# Shaping a minibinder for an S23 ribosomal protein

The target is an S23 ribosomal protein from bacterial candidate phyla: MFDFEQFPVYQKSEHYYAQALKILSNPKIDKNLKDQLKRASLSIVLNIAEGAGKYAKNDKKNFYVISKGSVNECVAILRILKIEGLIAEESFKVCYDLLLEIAKMLSGLINSMIQGDNRK

The starting binder has 72 residues: KITLKEVFKKAEKYFKGNEEKVNEFKASFKEFLDNSDDDIDEDDEDAEVSEDLFENFLYEYYPEFFQPIKNQ

Modelled complex:
Amino acid sequence: MFDFEQFPVYQKSEHYYAQALKILSNPKIDKNLKDQLKRASLSIVLNIAEGAGKYAKNDKKNFYVISKGSVNECVAILRILKIEGLIAEESFKVCYDLLLEIAKMLSGLINSMIQGDNRK
Amino acid sequence: KITLKEVFKKAEKYFKGNEEKVNEFKASFKEFLDNSDDDIDEDDEDAEVSEDLFENFLYEYYPEFFQPIKNQ
């Protein structure tokens, strides 16, 4: 088992990805929008895994920042799908809550890496 | 879910009563919560935090105490 597979934010990102796949199965959603959501959703997962493998905190932070940007992209796409009436409120809520938690977890890591040298 | 009281009790156990190390751990976790934009009263020991958020903090900053659980 690789070490990053035990990383809590990685595991939650995989859980989100599984929920996103359910949305992507809707044939009424435009293909380009499906491709954008899938790419952004996968990017969350892959950048967490890559950051976990880095030694230097600044290198880790850079990947976590990219992953957090992809979280925002997923939220924006999901909000557009909701506006167009293409996802159920319950499905939106499940994905939104997972993404919010992932964002909090990433923010804690990123901001702590910026501030960590000044602890007394 | 885990309470701040439970988190701090774990810190006492991790450092075997070294108060300086325990206080450093508590301060680091409170800063991590602030940096996570979590709506939690850090001075309320009964406040609940996500176990995933706590384990996320341990994984990155105190890996010697991170205990990957055999899955259930």
């Amino acid at each position: 088992m690789f070490d990053f597979e035990q990383f809590p934010v990685y595991q939650k990102s995989e859980h989100y990805y599984a929920q996103a796949l359910k949305i992507l199965s809707n044939p009424k959603i435009d293909k380009n929008l499906k491709d954008q959501l899938k790419r952004a959703s996968l990017s969350i997962v892959l950048n967490i895994a890559e950051g976990a493998g880095k030694y230097a905190k600044n290198d880790k932070k850079n990947f976590y920042v990219i992953s957090k940007g992809s979280v925002n992209e997923c939220v924006a796409i999901l909000r557009i799908l909701k506006i167009e009436g293409l996802i159920a409120e319950e499905s939106f809520k499940v994905c939104y809550d997972l993404l919010l938690e992932i964002a909090k977890m990433l923010s804690g890591l990123i901001n702590s890496m910026i501030q960590g040298d000044n602890r007394k | 879910k885990i309470t701040l009281k439970e988190v701090f009790k774990k810190a006492e156990k991790y450092f075997k009563g070294n108060e300086e190390k325990v206080n450093e751990f508590k301060a680091s976790f409170k800063e991590f919560l602030d940096n996570s934009d979590d709506d939690i009263d850090e001075d309320d020991e009964d406040a609940e935090v996500s176990e995933d958020l706590f384990e996320n903090f341990l994984y990155e900053y105190y890996p010697e105490f991170f205990q990957p659980i055999k899955n259930q």

The target site brings together a stretch from Asp3 to Lys12 and a helix carrying Glu101 through Met113, with Lys57, Lys60, Tyr64 and Gln115 nearby. It mixes charged and polar groups with the nonpolar Phe7, Pro8, Val9, Met105 and Leu109.

All structures and outcomes here come from computation, with no affinity measured. Each step edits the incumbent, the best binder so far, and the edits are kept only if they improve on it. At the outset, the model cannot place the binder reliably on the target.

## Binder helices 2, 3 and 4

Step 1. What does Asn35Gln + Tyr61Leu + Phe66Ile do, with one edit in each of these helices?

Result. The set is computed to be unfavorable. It lengthens an amide and replaces two aromatic rings with aliphatic groups, but neither version has a dependable position on the target, so contacts cannot explain the decline.

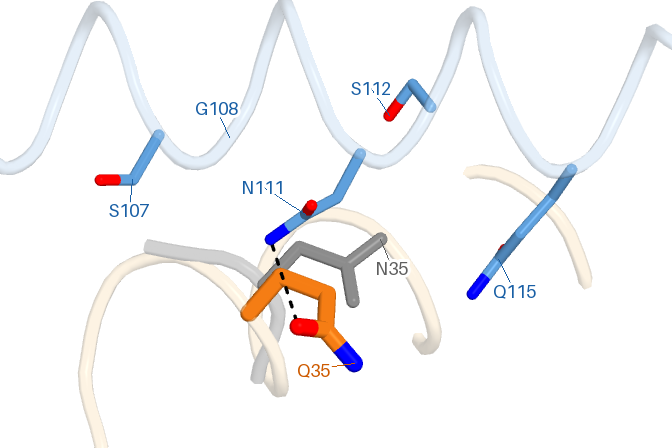
Asn35Gln is shown with target Gly108, Asn111 and Ser112, the old side chain in gray, the new in orange and the target's residues in blue. The close-ups each come from a single predicted structure, whose polar contacts are dashed; the text counts only contacts that most of the models share.

Step 2. How does Glu31Ser, alone in helix 2, fare?

Result. The variant is less likely to bind, by the model. Serine removes a negative charge and generally supports a helix less well than glutamate, although the cause here is unresolved.

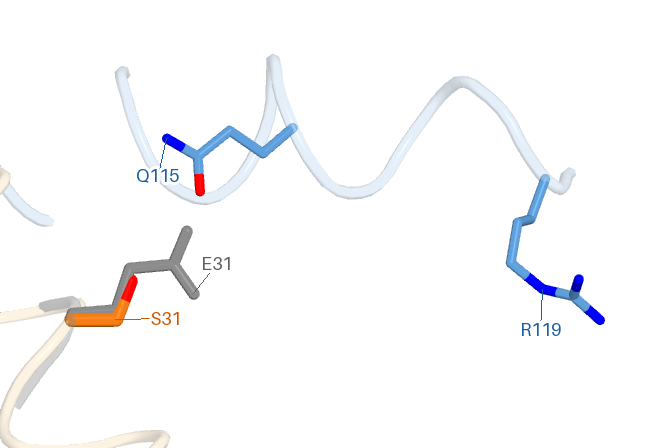
Glu31Ser is shown with target Gln115 and Arg119.

Step 3. What follows from Glu55Asp + Asn56Trp + Glu60Tyr in helix 3?

Result. These edits are predicted to destabilize the complex. They shorten one acid, remove another and add two bulky rings. The binder's placement stays uncertain, and no single edit can be blamed.

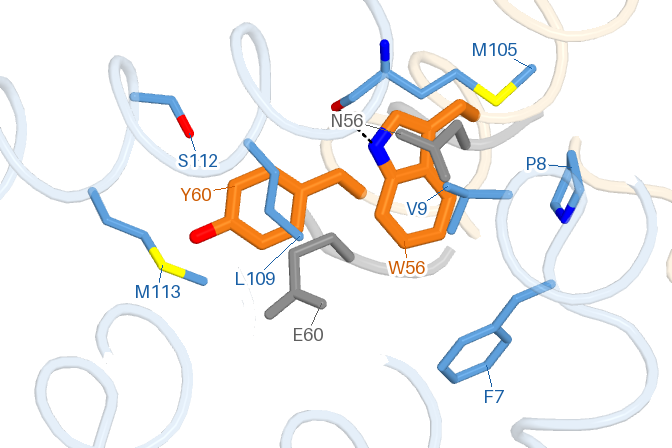
Asn56Trp + Glu60Tyr is shown with target Phe7, Pro8, Met105, Leu109 and Met113.

Step 4. How does helix 3 respond to Asn56Phe + Tyr59Ile?

Result. The pair is computed to be unfavorable. Both positions become more hydrophobic, yet no clear binding arrangement emerges, suggesting that extra nonpolar surface is not enough by itself.

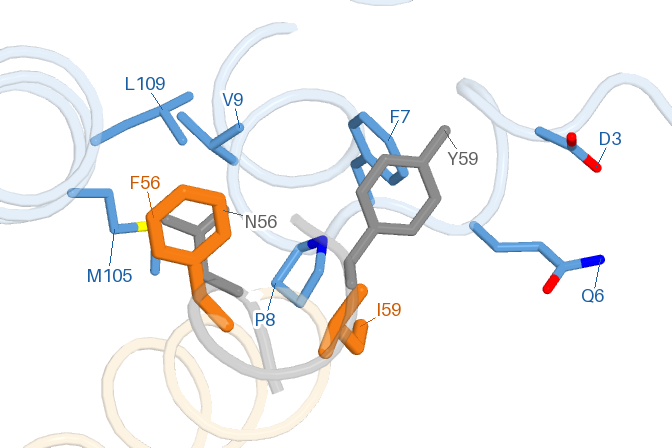
Asn56Phe + Tyr59Ile is shown with target Asp3, Gln6, Phe7, Pro8 and Met105.

Step 5. What about Ser28Trp + Asp52Leu + Tyr59Met, across helices 2 and 3?

Result. By the model, binding becomes less likely. A small polar residue and an acid turn hydrophobic, and a ring becomes a flexible chain. There are no trustworthy contacts to separate these effects.

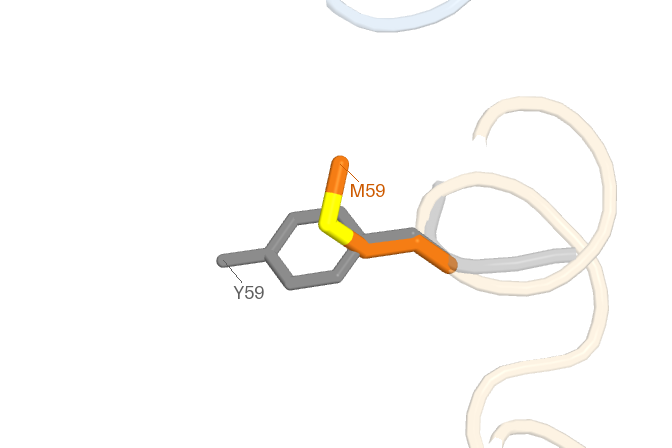
Tyr59Met is shown with the old binder laid onto the new pose and no target residue close enough to draw.

## Binder helix 3 and its flanking segments

Step 6. What is the effect of Leu53Asp in helix 3?

Result. The edit is predicted to destabilize the complex. It adds an acid to an already acidic stretch at the expense of a hydrophobic, helix-friendly residue. Either could matter, but the binding geometry remains undefined.

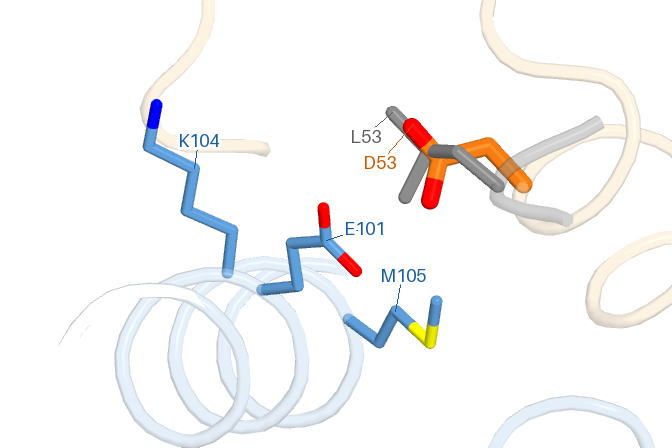
Leu53Asp is shown with target Glu101, Lys104 and Met105.

Step 7. How does Glu31Leu + Asn35Gln in helix 2 compare with the incumbent?

Result. It is computed to be unfavorable, again without a reliable placement. Both replacements of binder Glu31 remove its charge, which may be relevant, though this one is not tested alone.

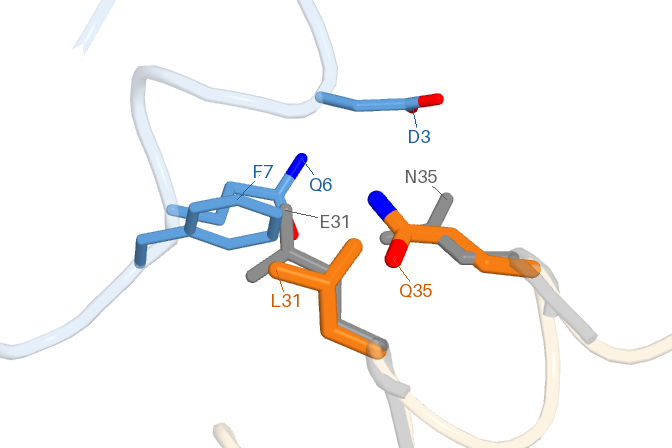
Glu31Leu + Asn35Gln is shown with target Asp3, Gln6 and Phe7, the old binder laid onto the new pose.

Step 8. What happens with Phe32Lys + Leu53Arg + Glu60Ser in helices 2 and 3?

Result. This design is less likely to bind, by the model. Two hydrophobic side chains become cations, and an acid is lost. That fits binder position 53 disliking charge, but no resolved contacts confirm it.

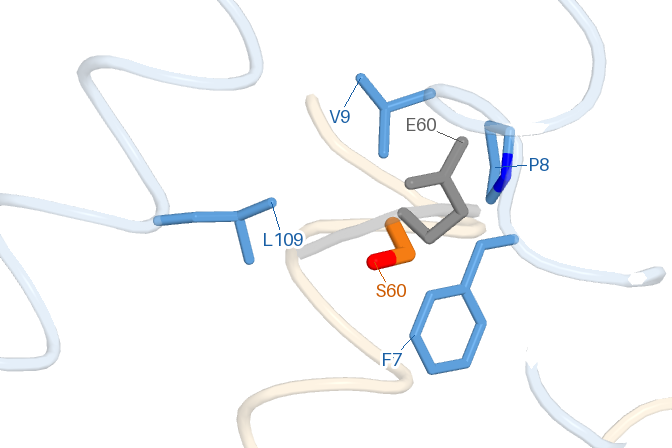
Glu60Ser is shown with target Phe7, Pro8, Val9 and Leu109, the old binder laid onto the new pose.

Step 9. What comes of Ser28Asp + Ser36Ala in helix 2?

Result. The pair is computed to be roughly neutral. Trading the serines for an acid and an alanine leaves the placement unsettled, and the starting design remains the incumbent.

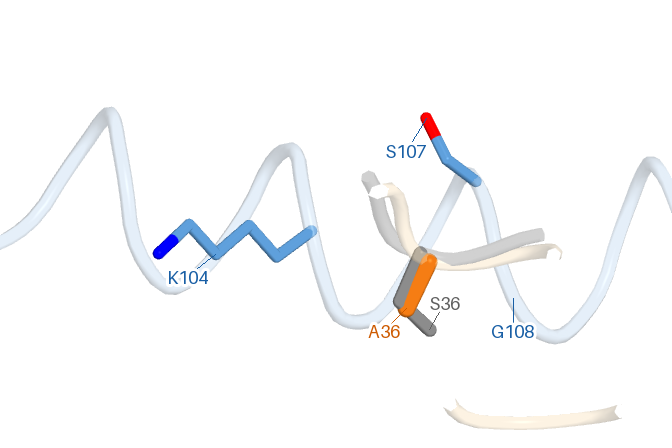
Ser36Ala is shown with target Lys104, Ser107 and Gly108.

Step 10. How does Asn56Val in helix 3 fare?

Result. It is predicted to stabilize the complex and is carried forward. The binder now takes a definite position, with Val56 nestled against target Phe7, Pro8, Met105 and Leu109. This nonpolar patch probably suits valine better than an amide that needs hydrogen-bond partners. Tryptophan and phenylalanine may have been too large here, although both came with other edits.

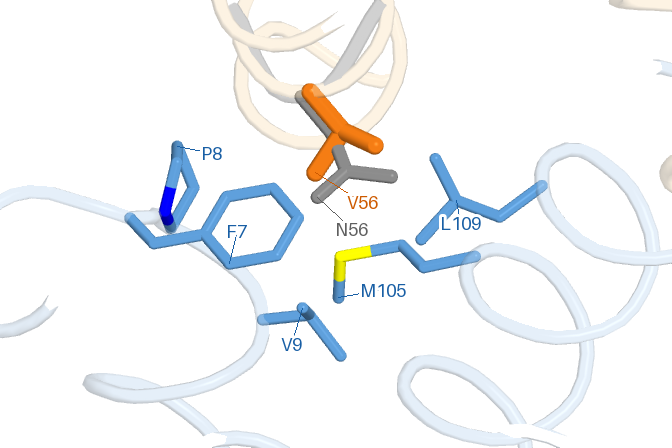
Asn56Val is shown with target Phe7, Pro8, Val9, Met105 and Leu109.

Step 11. What does Leu53Ile do, one helical turn away?

Result. Binding is about as likely as before, by the model, so leucine stays. Leucine rests against target Met105, whereas isoleucine only grazes Met105 and Lys104. Elsewhere, binder Phe32 gains contact with target Ser112, which may offset the looser fit.

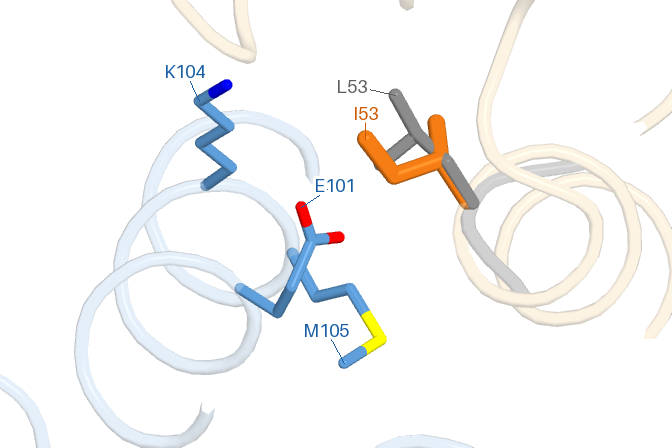
Leu53Ile is shown with target Glu101, Lys104 and Met105.

Step 12. What follows from Glu55Leu + Pro68Phe in helices 3 and 4?

Result. The pair is computed to be favorable and joins the incumbent. Glutamate only brushes target Pro8, while leucine lies against it, plausibly a better partner for that nonpolar ring. Binder Pro68 contacts target Gln6, but its replacement finds no lasting partner on the target.

Other binder residues adjust: Val56 reaches target Val9, Tyr59 meets target Gln6, and the hydrogen bond to target Ser112 passes from Asn35 to Tyr61. Neither edit is tested alone, so the gain belongs to the pair.

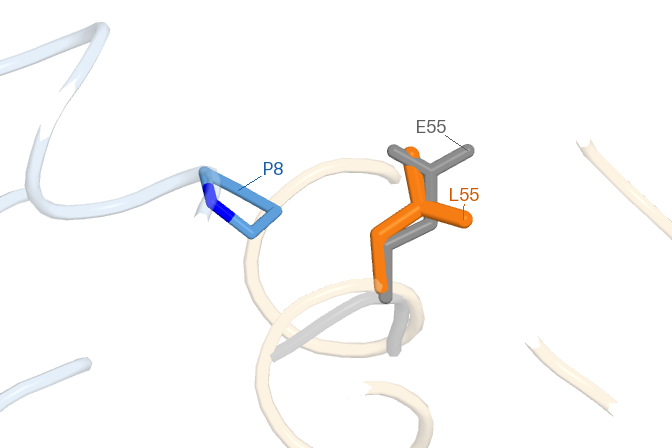
Glu55Leu is shown with target Pro8.

## Along the target's Glu101 to Met113 helix

Step 13. What is the effect of Tyr61Phe + Phe66Gln + Lys70Ser in binder helices 3 and 4?

Result. The set is predicted to destabilize the complex and is dropped. Binder Phe61 still touches target Ser112 but cannot hydrogen-bond to it. Binder Asn35 takes over that bond while losing contact with target Gly108. In helix 4, Gln66 gives up the ring's packing against target Gln6 and Pro8, and Ser70 loses lysine's faint contact with that same Gln6. Losing the Phe66 ring is a plausible cause, though it is not isolated.

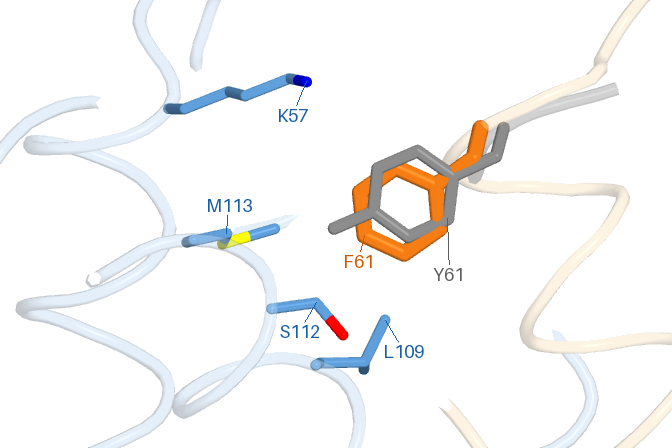
Tyr61Phe is shown with target Lys57, Leu109, Ser112 and Met113.

Step 14. What does Ser36Ala in helix 2 do by itself?

Result. It is computed to be about neutral and is not kept. Serine's hydrogen bond to the backbone of target Lys104 gives way to light contact with target Lys104, Ser107 and Gly108. The bond to target Ser112 also moves from binder Tyr61 to Asn35. The hydroxyl at position 36 appears dispensable.

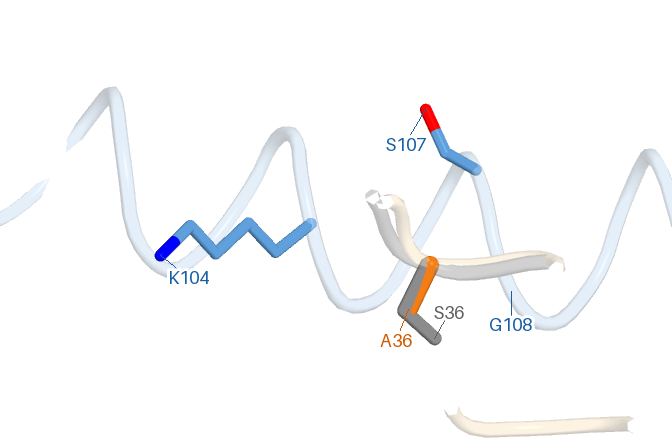
Ser36Ala is shown with target Lys104, Ser107 and Gly108.

Step 15. How does Asp52Tyr + Val56Thr in helix 3 compare?

Result. The predicted stability hardly changes, and the incumbent stands. Binder Asp52 forms a salt bridge with target Lys12 but sits near the like-charged target Glu101. Tyrosine removes both attraction and repulsion, retaining contact with target Met105 and lying against Pro8 and Lys12.

Threonine, shaped much like valine, loses target Pro8 but keeps the rest of the patch and hydrogen-bonds to the backbone of target Val9. Binder Glu31 gains contact with target Gln115 and a salt bridge to Arg119, while binder Asn35 replaces Tyr61 in bonding to target Ser112. Gains and losses may simply cancel.

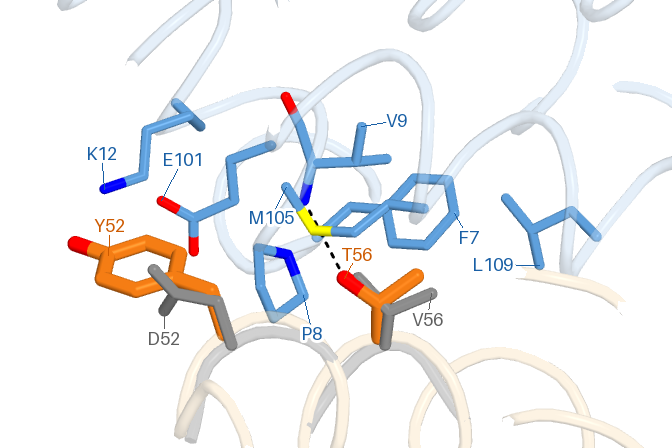
Asp52Tyr + Val56Thr is shown with target Pro8, Val9, Lys12, Glu101 and Met105.

Step 16. What happens with Phe32Tyr + Tyr61Gln + Phe66Thr, across helices 2 to 4?

Result. The design is far less likely to bind, by the model, which can no longer place it reliably. In the incumbent, Phe32 covers target Gly108 and Leu109, Tyr61 touches and hydrogen-bonds to target Ser112, and Phe66 meets target Gln6 and Pro8. Removing two rings and adding a hydroxyl to the third probably disrupts packing in several places at once.

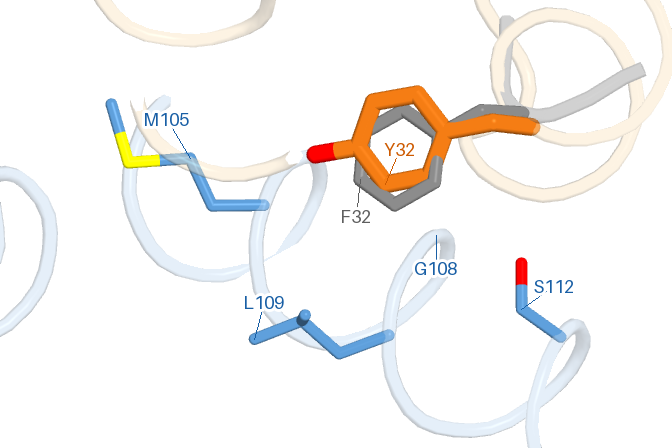
Phe32Tyr is shown with target Met105, Gly108, Leu109 and Ser112.

Step 17. What comes of Ser36Ala + Ser50Thr + Tyr61Phe, in helix 2, a loop and helix 3?

Result. The combination is predicted to stabilize the complex and becomes the incumbent. Binder Phe61 lacks tyrosine's hydrogen bond but leans on target Leu109 as well as Ser112. Ala36 again gives up the backbone bond to target Lys104, and neither residue at binder position 50 engages the target consistently.

Binder Asp37 now lies against target Lys104 and takes over its salt bridge from binder Asp38. Binder Glu60 gains a hydrogen bond to target Tyr64, while binder Asn35 loses its contact with target Gly108 and its backbone bond to Asn111. Broader nonpolar contact may help, but no edit can take sole credit: Ser36Ala is neutral alone, and Tyr61Phe also appears in the unfavorable step 13.

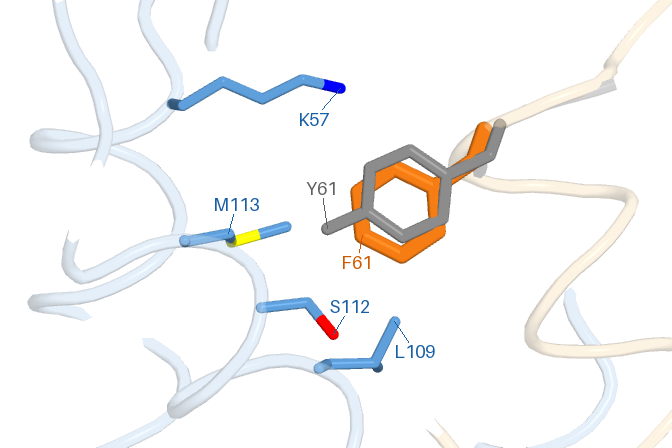
Tyr61Phe is shown with target Lys57, Leu109, Ser112 and Met113.

## The whole interface

The best design carries Ser36Ala + Ser50Thr + Glu55Leu + Asn56Val + Tyr61Phe + Pro68Phe. By the model, it is far more likely to bind than the start, and its interface is predicted with confidence.

Its sequence is: KITLKEVFKKAEKYFKGNEEKVNEFKASFKEFLDNADDDIDEDDEDAEVTEDLFLVFLYEFYPEFFQFIKNQ

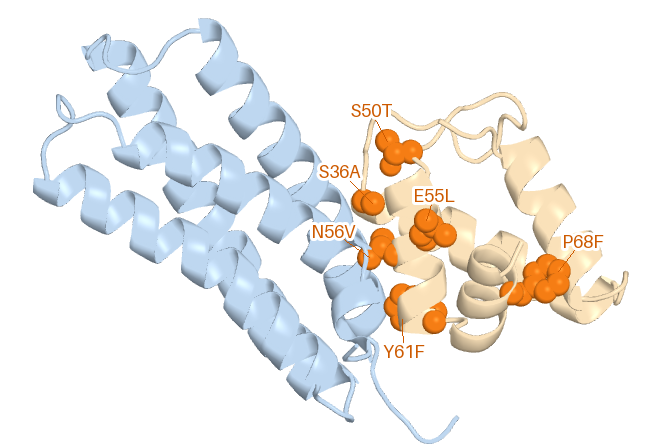
The final complex is shown with the target pale blue, the binder pale orange and the side chains that differ from the start as orange spheres.

The predictions favor a compact, branched side chain at binder position 56, seated among target Phe7, Pro8, Val9, Met105 and Leu109. Valine has the clearest support, and threonine is tolerated alongside Asp52Tyr. Around it, they favor nonpolar binder residues: leucine or isoleucine at 53 by target Met105, Phe32 over target Gly108 and Leu109, Phe61 by target Leu109 and Ser112, and Phe66 against target Gln6 and Pro8.

Polar partners complete the modelled interface. Binder Asp37, Asp52 and Glu60 pair with target Lys104, Lys12 and Lys60 respectively, though Asp52 appears replaceable, and binder Tyr59 hydrogen-bonds to target Asp3 while covering Gln6 through Pro8.

The predictions argue against aspartate at binder position 53 and serine at 31. With less certainty, because those edits come in groups, they also discourage bulky rings at 56, replacing Tyr59 or Glu60, and making Phe32 or Phe66 more polar.